# Designing a nanobody against a Clostridium DUF3870 protein

This site on a DUF3870 domain-containing protein from Clostridium mixes acidic, basic and nonpolar side chains across a largely helical surface. A binder has to cover the nonpolar parts while giving polar partners to any charges it takes out of water. All structures and outcomes here are computed rather than measured, with effects on binding inferred from models of the complex.

Target sequence: MKKDNIFITGYAKLPKGITASQLYGGEIVIGIILNRYSSRILDAECSFVTDTAKKYAKELLVNKDLNDIDEIIADVEDNYFGMAKKSFIAVLTNCYEKYRIMVDRR

Starting nanobody: QVQLQESGGGLVQAGGSLRLSCTYSGQTFIIIGMGWFRQAPGKERETVATIYWRRGRTQYADAVKGRFTISRDNAKDTVYLEMNSLKPEDTAVYYCASGAAGLIPELYKNWGQGTQVTVSS

This is the structural model for those sequences.
Amino acid sequence: MKKDNIFITGYAKLPKGITASQLYGGEIVIGIILNRYSSRILDAECSFVTDTAKKYAKELLVNKDLNDIDEIIADVEDNYFGMAKKSFIAVLTNCYEKYRIMVDRR
Amino acid sequence: QVQLQESGGGLVQAGGSLRLSCTYSGQTFIIIGMGWFRQAPGKERETVATIYWRRGRTQYADAVKGRFTISRDNAKDTVYLEMNSLKPEDTAVYYCASGAAGLIPELYKNWGQGTQVTVSS
């Protein structure tokens, strides 16, 4: 029996020379719990260094529709000013691609 | 794996116009955005124009704003770059790419082979 809620992960490289890169071996990781049928994000956690950045990422994503990835990316571009912006967008894109491959296999 | 093919490059006089085409195929359901990028000899590749896939939002480099227009024709599986008021500094190889949306070239994973645009004075 397939569960409604699934867990997916995304990975991306961090910019060299920032603290997060030195602490996490050069990668950022995100975990997302979402409903497989509605694509609604129920929970998310990104491997940012500070609790504030982790909370920001969670609040950005929870209750969003992962299929609205373009709006999510635009929000990050407009409102996230950390040095890991490119990596954050990349890891979200990685999650979206995995989800789309899964649902479009049918 | 999205496959991209550019066409429409060529030689044009300053002040002239040109329209580039990029056809896309393959796993198109994973496309988040597409864009046009360019590289002149001895320079780094730079963003020209990008388009968000689902909602069609466009973004442009400052150097081309008001002169270039990116658009998409779903019926032809094609993204266009309409280039007007061309200047010699627009001379470059133009690349079509797909990946994330926005102005950051490093986030685009699939690239065409490029088409040469030469603007003579």

Residues are numbered sequentially along each chain, not by an antibody scheme. Each trial mutates the current lead, the best binder so far, and is compared with it.

## 1. R54H+A100V

R54H+A100V is predicted to be harmful. In the starting binder, Arg54 of CDR2 forms a salt bridge with target Asp68 and a hydrogen bond to the backbone of target Asn67, while Ala100 of CDR3 grazes target Ile73, Ile89 and Thr93. The variant cannot be placed reliably. Histidine may be too short and too weakly charged to replace arginine, or valine may fit poorly.

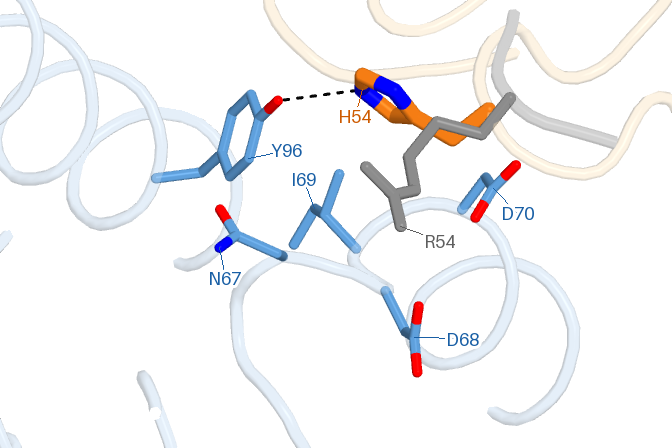
R54H near target Asn67, Asp68 and Asp70, with the old side chain gray, the new one orange and target residues blue. Only one of the repeated predictions is pictured each time, with dashes for its possible hydrogen bonds; only those that persist from model to model count as bonds in the text.

## 2. F29H+A101R

F29H+A101R is expected to hurt badly. Binder Phe29 in CDR1 rests against target Arg100, Ile101 and Asp104, and binder Ala101 lightly meets target Ile73 and Glu77. No dependable pose emerges for the variant. A more polar ring could weaken the first patch, and arginine could crowd the second.

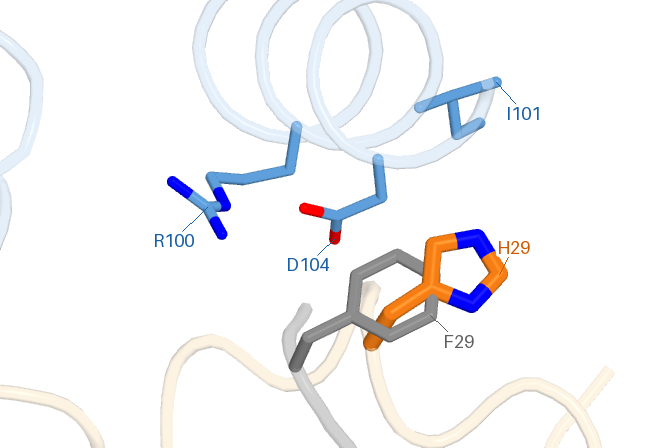
F29H beside target Arg100, Ile101 and Asp104.

## 3. F29S+L107G

The pair F29S+L107G is predicted to be harmful. It removes both the binder's Phe29 ring and the Leu107 side chain that covers target Ile89 and Ala90. Lost nonpolar packing is a plausible cause, though the new pose is uncertain.

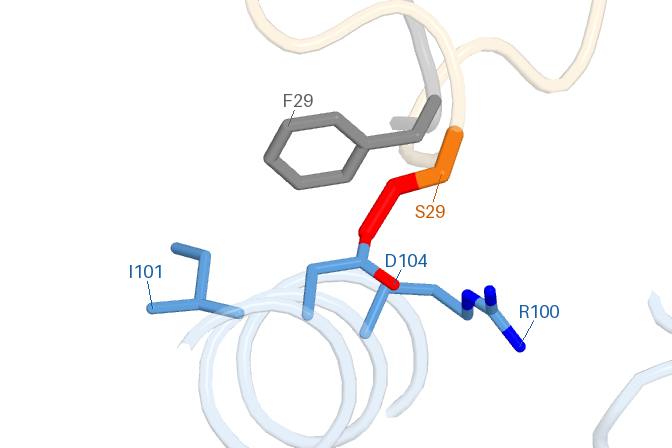
F29S with target Arg100, Ile101 and Asp104.

## 4. I32T+I104V

Together, I32T+I104V are expected to hurt. Binder Ile32 lies against target Ile69, Thr93 and Tyr96, and binder Ile104 against target Lys86. Both replacements offer less nonpolar surface, which may be why the variant finds no convincing position on the target.

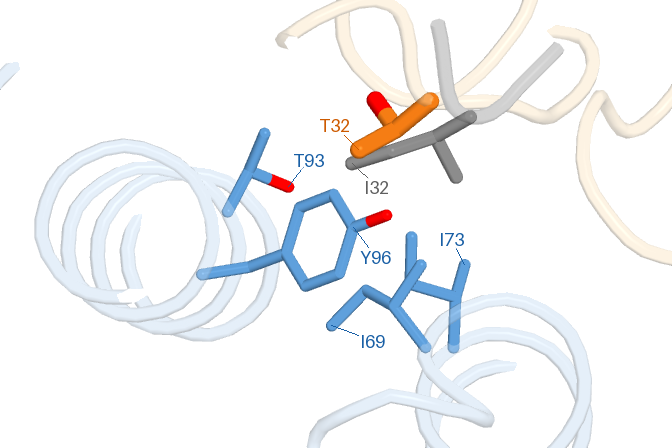
I32T among target Ile69, Ile73, Thr93 and Tyr96.

## 5. W53N+R54K

W53N+R54K is predicted to be helpful and becomes the current lead. Binder position 53 has no consistent target contact before or after. Lys54 keeps the bonds to target Asp68 and the Asn67 backbone, without arginine's packing against Asn67. Elsewhere, binder Ile32 reaches target Ile73, binder Arg57 pairs with target Asp78, and binder Leu107 meets target Lys86. The gain may come from this wider resettling, and neither mutation can be credited alone.

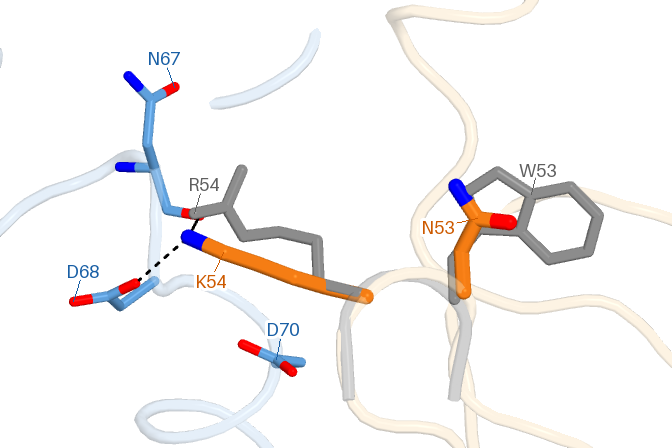
W53N+R54K near target Asn67, Asp68 and Asp70.

## 6. I30G+I104F

I30G+I104F is expected to hurt. Binder Phe104 extends the contact with target Lys86 to Lys85 and Ile89. However, binder Ile30 brushes target Tyr96, Glu97, Arg100 and Ile101, whereas Gly30 brushes only Tyr96, and neighboring Phe29 loses target Ile101. Glycine may loosen CDR1 enough to outweigh the added packing.

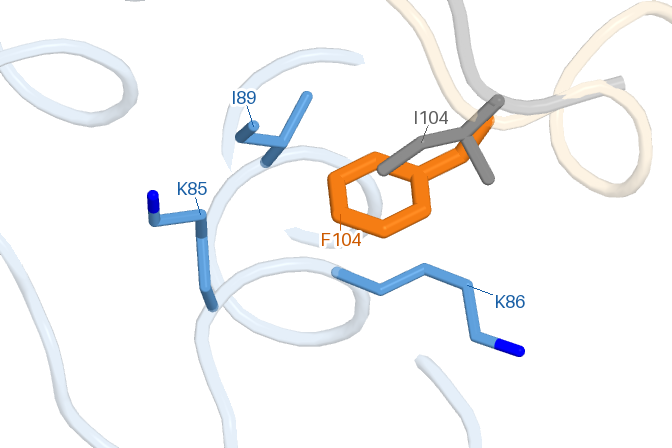
I104F beside target Lys85, Lys86 and Ile89.

## 7. R55S+I104F

R55S+I104F is predicted to be harmless but no improvement, so the current lead stays. Binder Arg55 forms salt bridges with target Asp68, Asp70 and Glu71. Ser55 gives these up for a backbone hydrogen bond to Asp70, and binder Lys54 gains one too. Binder Phe104 again spans target Lys85, Lys86 and Ile89, while binder Ile32 loses target Ile73. The gains and losses may cancel.

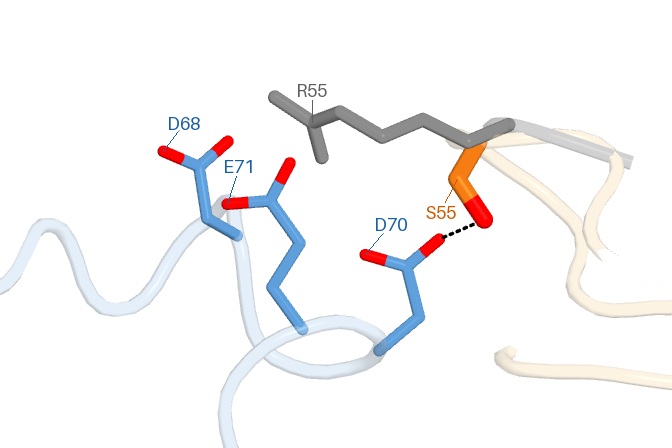
R55S with target Asp68, Asp70 and Glu71.

## 8. F29Y+K109Y

Introducing F29Y+K109Y is predicted to be harmful. Binder Tyr29 keeps target Arg100 and Asp104 but loses Ile101. Binder Tyr109 touches target Thr93 and replaces lysine's salt bridge to target Glu97 with a hydrogen bond. Either the lost nonpolar contact or the lost charge pair could be responsible.

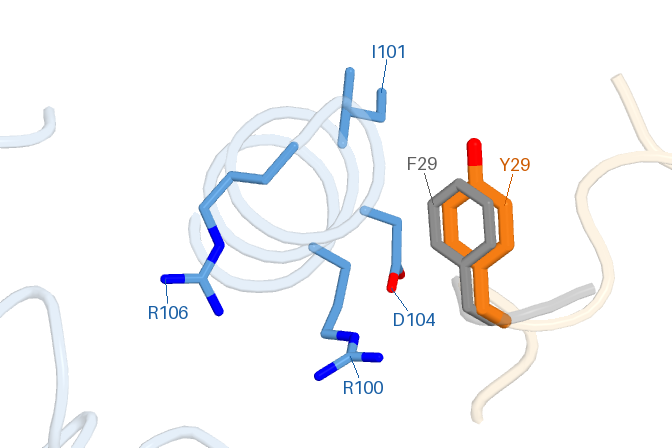
F29Y near target Arg100, Ile101, Asp104 and Arg106.

## 9. Y52D+I104D

Y52D+I104D is expected to hurt. Binder Tyr52 leans on target Asp70 and hydrogen-bonds to target Glu77. Asp52 drops that bond and puts a negative charge beside Asp70, while binder Arg55 loses its salt bridges to target Asp68 and Glu71. Binder Asp104 does pair with target Lys86, but repulsion at the acidic patch probably costs more.

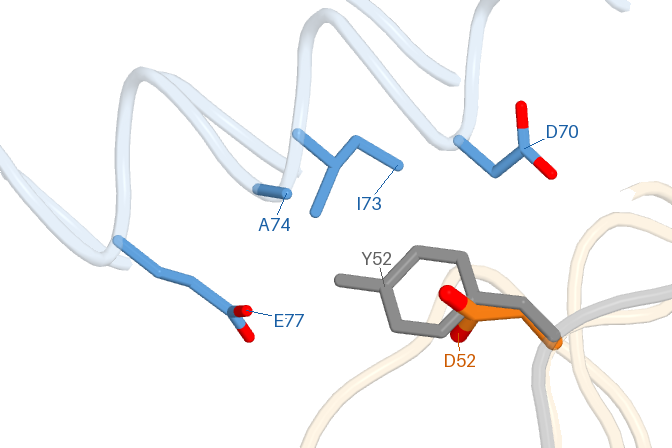
Y52D with target Asp70, Ile73, Ala74 and Glu77.

## 10. I30R+K54R

The combination I30R+K54R is predicted to be harmful. Binder Arg30 only skims target Glu97. Binder Arg54 still bonds to the backbone of target Asn67, but it lacks the Asp68 salt bridge and lies near the like charge of target Arg100. Binder Phe29 also loses target Asp104. Since arginine reaches Asp68 in the starting design, any fault at position 54 seems to depend on its surroundings.

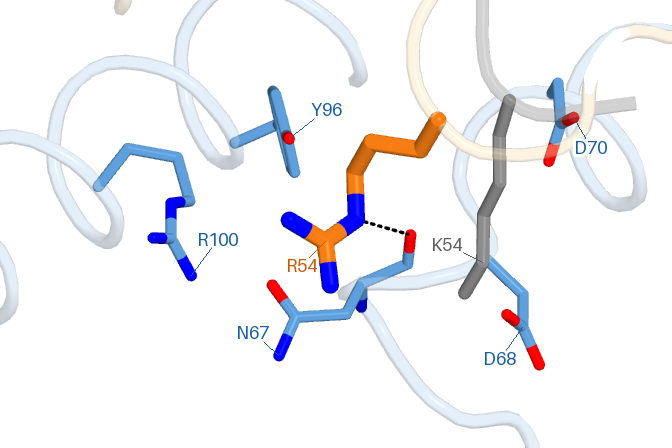
K54R near target Asn67, Asp68 and Arg100.

## 11. A100T+I104F

A100T+I104F is expected to help, and both mutations are carried forward. Binder Thr100 keeps alanine's contact with target Thr93 and adds a hydrogen bond to it. Binder Phe104 covers target Lys85, Lys86 and Ile89, where the lysines' hydrocarbon stems can support a ring. As in the earlier Phe104 variants, binder Arg57 meets target Ala74 and binder Gln59 bonds to target Glu77. With similar contacts, I104F has now accompanied a loss, a tie and a gain, so its partner mutation appears to matter.

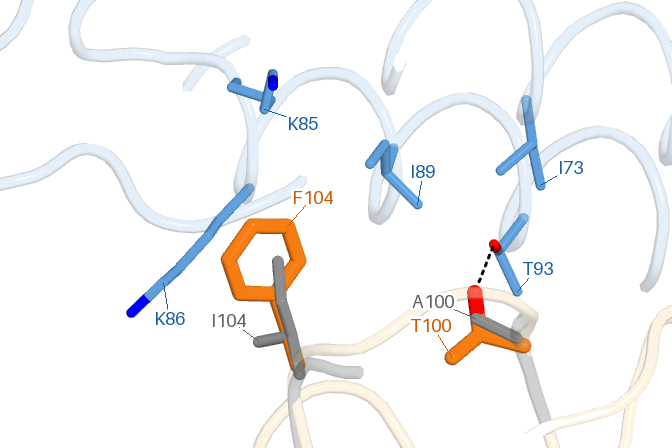
A100T+I104F among target Ile73, Lys85, Lys86, Ile89 and Thr93.

## 12. R55S+L103T

R55S+L103T is predicted to be helpful and gives the new current lead. Binder Ser55 trades arginine's salt bridges for a side-chain hydrogen bond to target Asp70. Binder Leu103 holds target Glu77 only through the backbone, whereas Thr103 adds a side-chain hydrogen bond and packing. Binder Ile32 and Lys54 gain contacts with target Asp70, and binder Ala101 with target Ile73. Short hydroxyl side chains may let the loops sit closer while still satisfying the carboxylates.

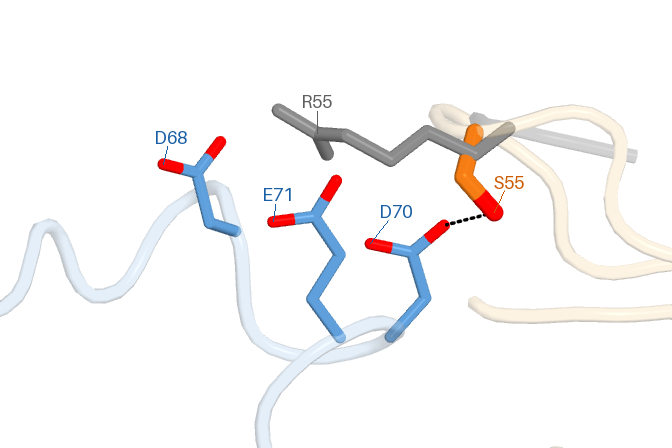
R55S beside target Asp68, Asp70 and Glu71.

## 13. G99L+G102D

G99L+G102D is predicted to be very harmful. Binder Gly99 just reaches target Thr93 and Glu97, and binder Gly102 just reaches target Glu77. With no trustworthy pose for the variant, explanations are tentative. The glycines may allow a tight approach or a particular CDR3 shape, and aspartate could repel Glu77.

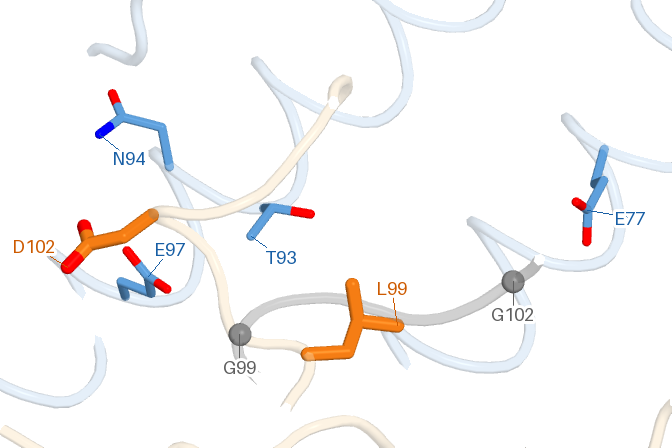
G99L+G102D laid onto the earlier design's pose, with target Glu77, Thr93, Asn94 and Glu97.

## 14. Y52N+A101Y

Y52N+A101Y is expected to hurt severely. Binder Tyr52 contacts target Asp70, Ile73, Ala74 and Glu77, but Asn52 engages only Asp70. Binder Tyr101 replaces alanine's packing against target Ile73 with glancing contacts, and binder Lys54 and Ser55 lose their backbone bonds to target Asp70. As with arginine in trial 2, position 101 may lack room for a large residue, though neither trial isolates it.

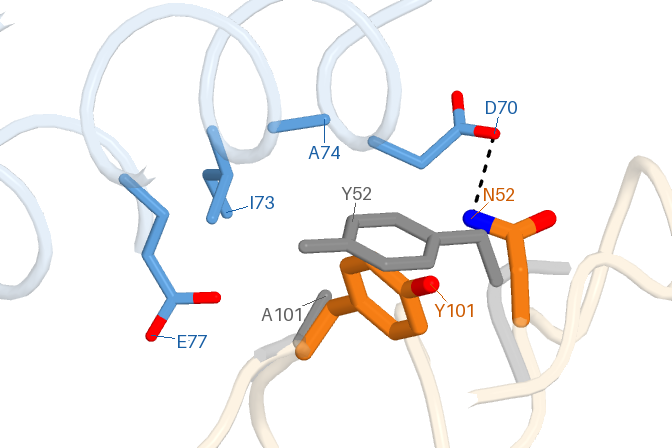
Y52N+A101Y near target Asp70, Ile73, Ala74 and Glu77.

## 15. Y52L+T103S

Y52L+T103S is expected to help, and both mutations join the current lead. Binder Leu52 lies against target Asp70 and Glu71, giving up tyrosine's contacts with Ile73, Ala74 and Glu77. Binder Ser103 keeps the backbone and side-chain bonds to target Glu77 without threonine's packing, and binder Gln59 loses its bond to that residue. These changes are mostly losses and do not explain the improvement.

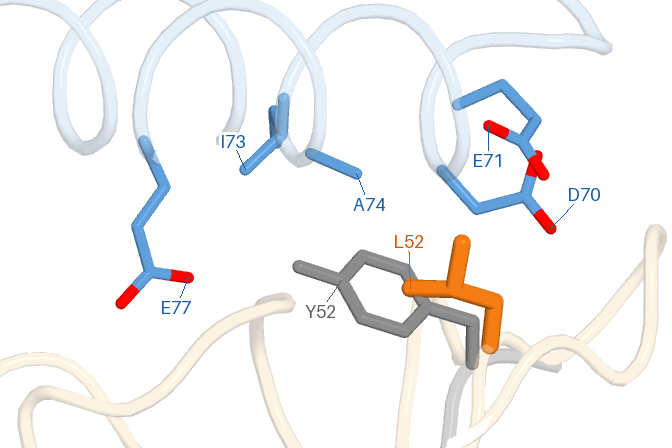
Y52L with target Asp70, Glu71, Ile73, Ala74 and Glu77.

## 16. I32L+L52W

The pair I32L+L52W is predicted to be harmful. Binder Leu32 retains target Ile69, Thr93 and Tyr96 but loses Asp70 and Ile73. Binder Trp52 reaches target Ile73 and Ala74 instead of Glu71. Although some contacts appear elsewhere, binder Lys54 and Ser55 lose their backbone bonds to target Asp70, and Ser55 its bond to target Glu71. The altered shapes may push CDR2 out of register.

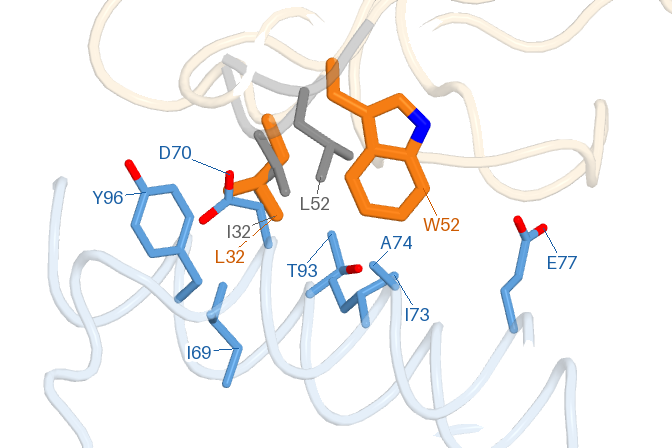
I32L+L52W among target Ile69, Asp70, Ile73, Ala74, Thr93 and Tyr96.

## 17. L52R+G99R

L52R+G99R is expected to hurt greatly. Binder Leu52 sits by target Asp70 and Glu71, and binder Gly99 near target Glu97, so the added charges look complementary. Yet the variant has no reliable placement. Bulk may matter more than charge here, consistent with the result for leucine at position 99 in trial 13.

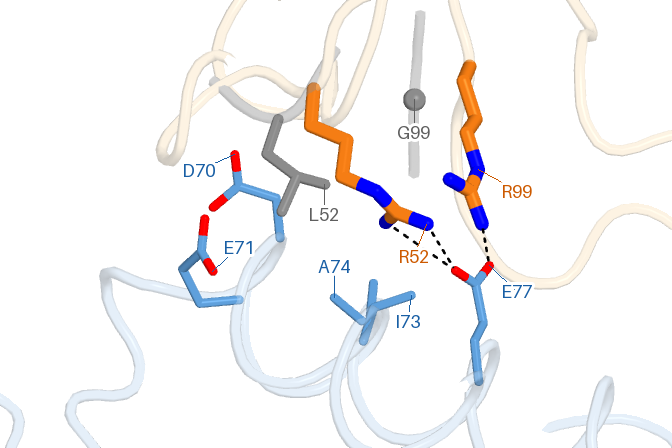
L52R+G99R with target Asp70, Glu71, Ile73, Ala74 and Glu77.

## 18. S55R+S103L

S55R+S103L is predicted to be strongly harmful. Binder Arg55 regains salt bridges to target Asp68, Asp70 and Glu71, but binder Leu103 keeps only the backbone bond to target Glu77. Binder Leu52 and Arg57 lose contacts with target Glu71, and binder Lys54 loses its backbone bond to target Asp70. This mirrors trial 12 and suggests that, as a pair, small hydroxyl residues fit better than the original ones.

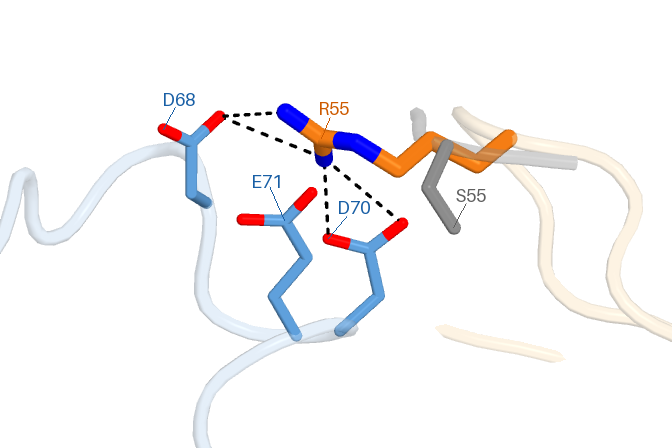
S55R beside target Asp68, Asp70 and Glu71.

## The final design

The best design comes from trial 15 and carries Y52L+W53N+R54K+R55S+A100T+L103S+I104F. It is predicted to bind far better than the starting nanobody, and its interface is modelled with confidence.

Final sequence: QVQLQESGGGLVQAGGSLRLSCTYSGQTFIIIGMGWFRQAPGKERETVATILNKSGRTQYADAVKGRFTISRDNAKDTVYLEMNSLKPEDTAVYYCASGTAGSFPELYKNWGQGTQVTVSS

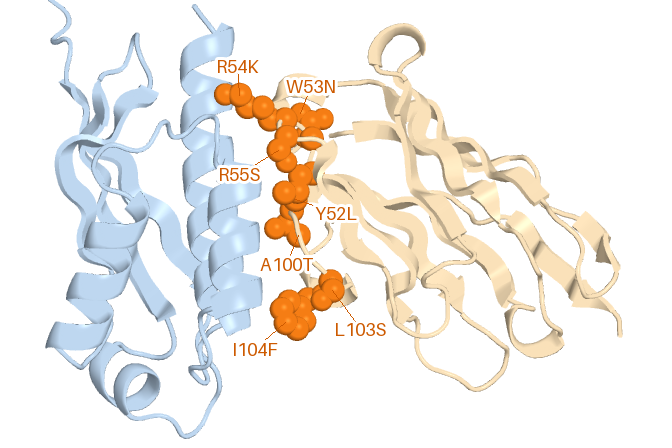
The final complex, with the target pale blue, the binder pale orange and side chains that differ from the start as orange spheres.

## What this target wants

Because mutations came in pairs, the preferences of single positions are inferences. In CDR1, the predictions favor nonpolar anchors: binder Phe29 against target Arg100, Ile101 and Asp104, and binder Ile32 against target Ile69, Ile73, Thr93 and Tyr96. At the target's acidic Asp68, Asp70 and Glu71, they favor a close-fitting CDR2, with Leu52 for packing, Ser55 for hydrogen bonds, and Lys54 and Arg57 for salt bridges.

In CDR3, they favor small hydroxyl residues, with binder Thr100 bonding to target Thr93 and binder Ser103 to target Glu77. The binder's nonpolar Phe104 and Leu107 cover target Lys86 and Ile89, while its Glu106 and Lys109 pair with target Lys86 and Glu97, respectively.

The predictions disfavor smaller or more polar CDR1 anchors, bulky residues at binder positions 99 and 101, and acidic residues at binder positions 52 and 102. Extra arginine is no shortcut on this acidic surface, where the models prefer a snug fit and short hydrogen-bonding side chains.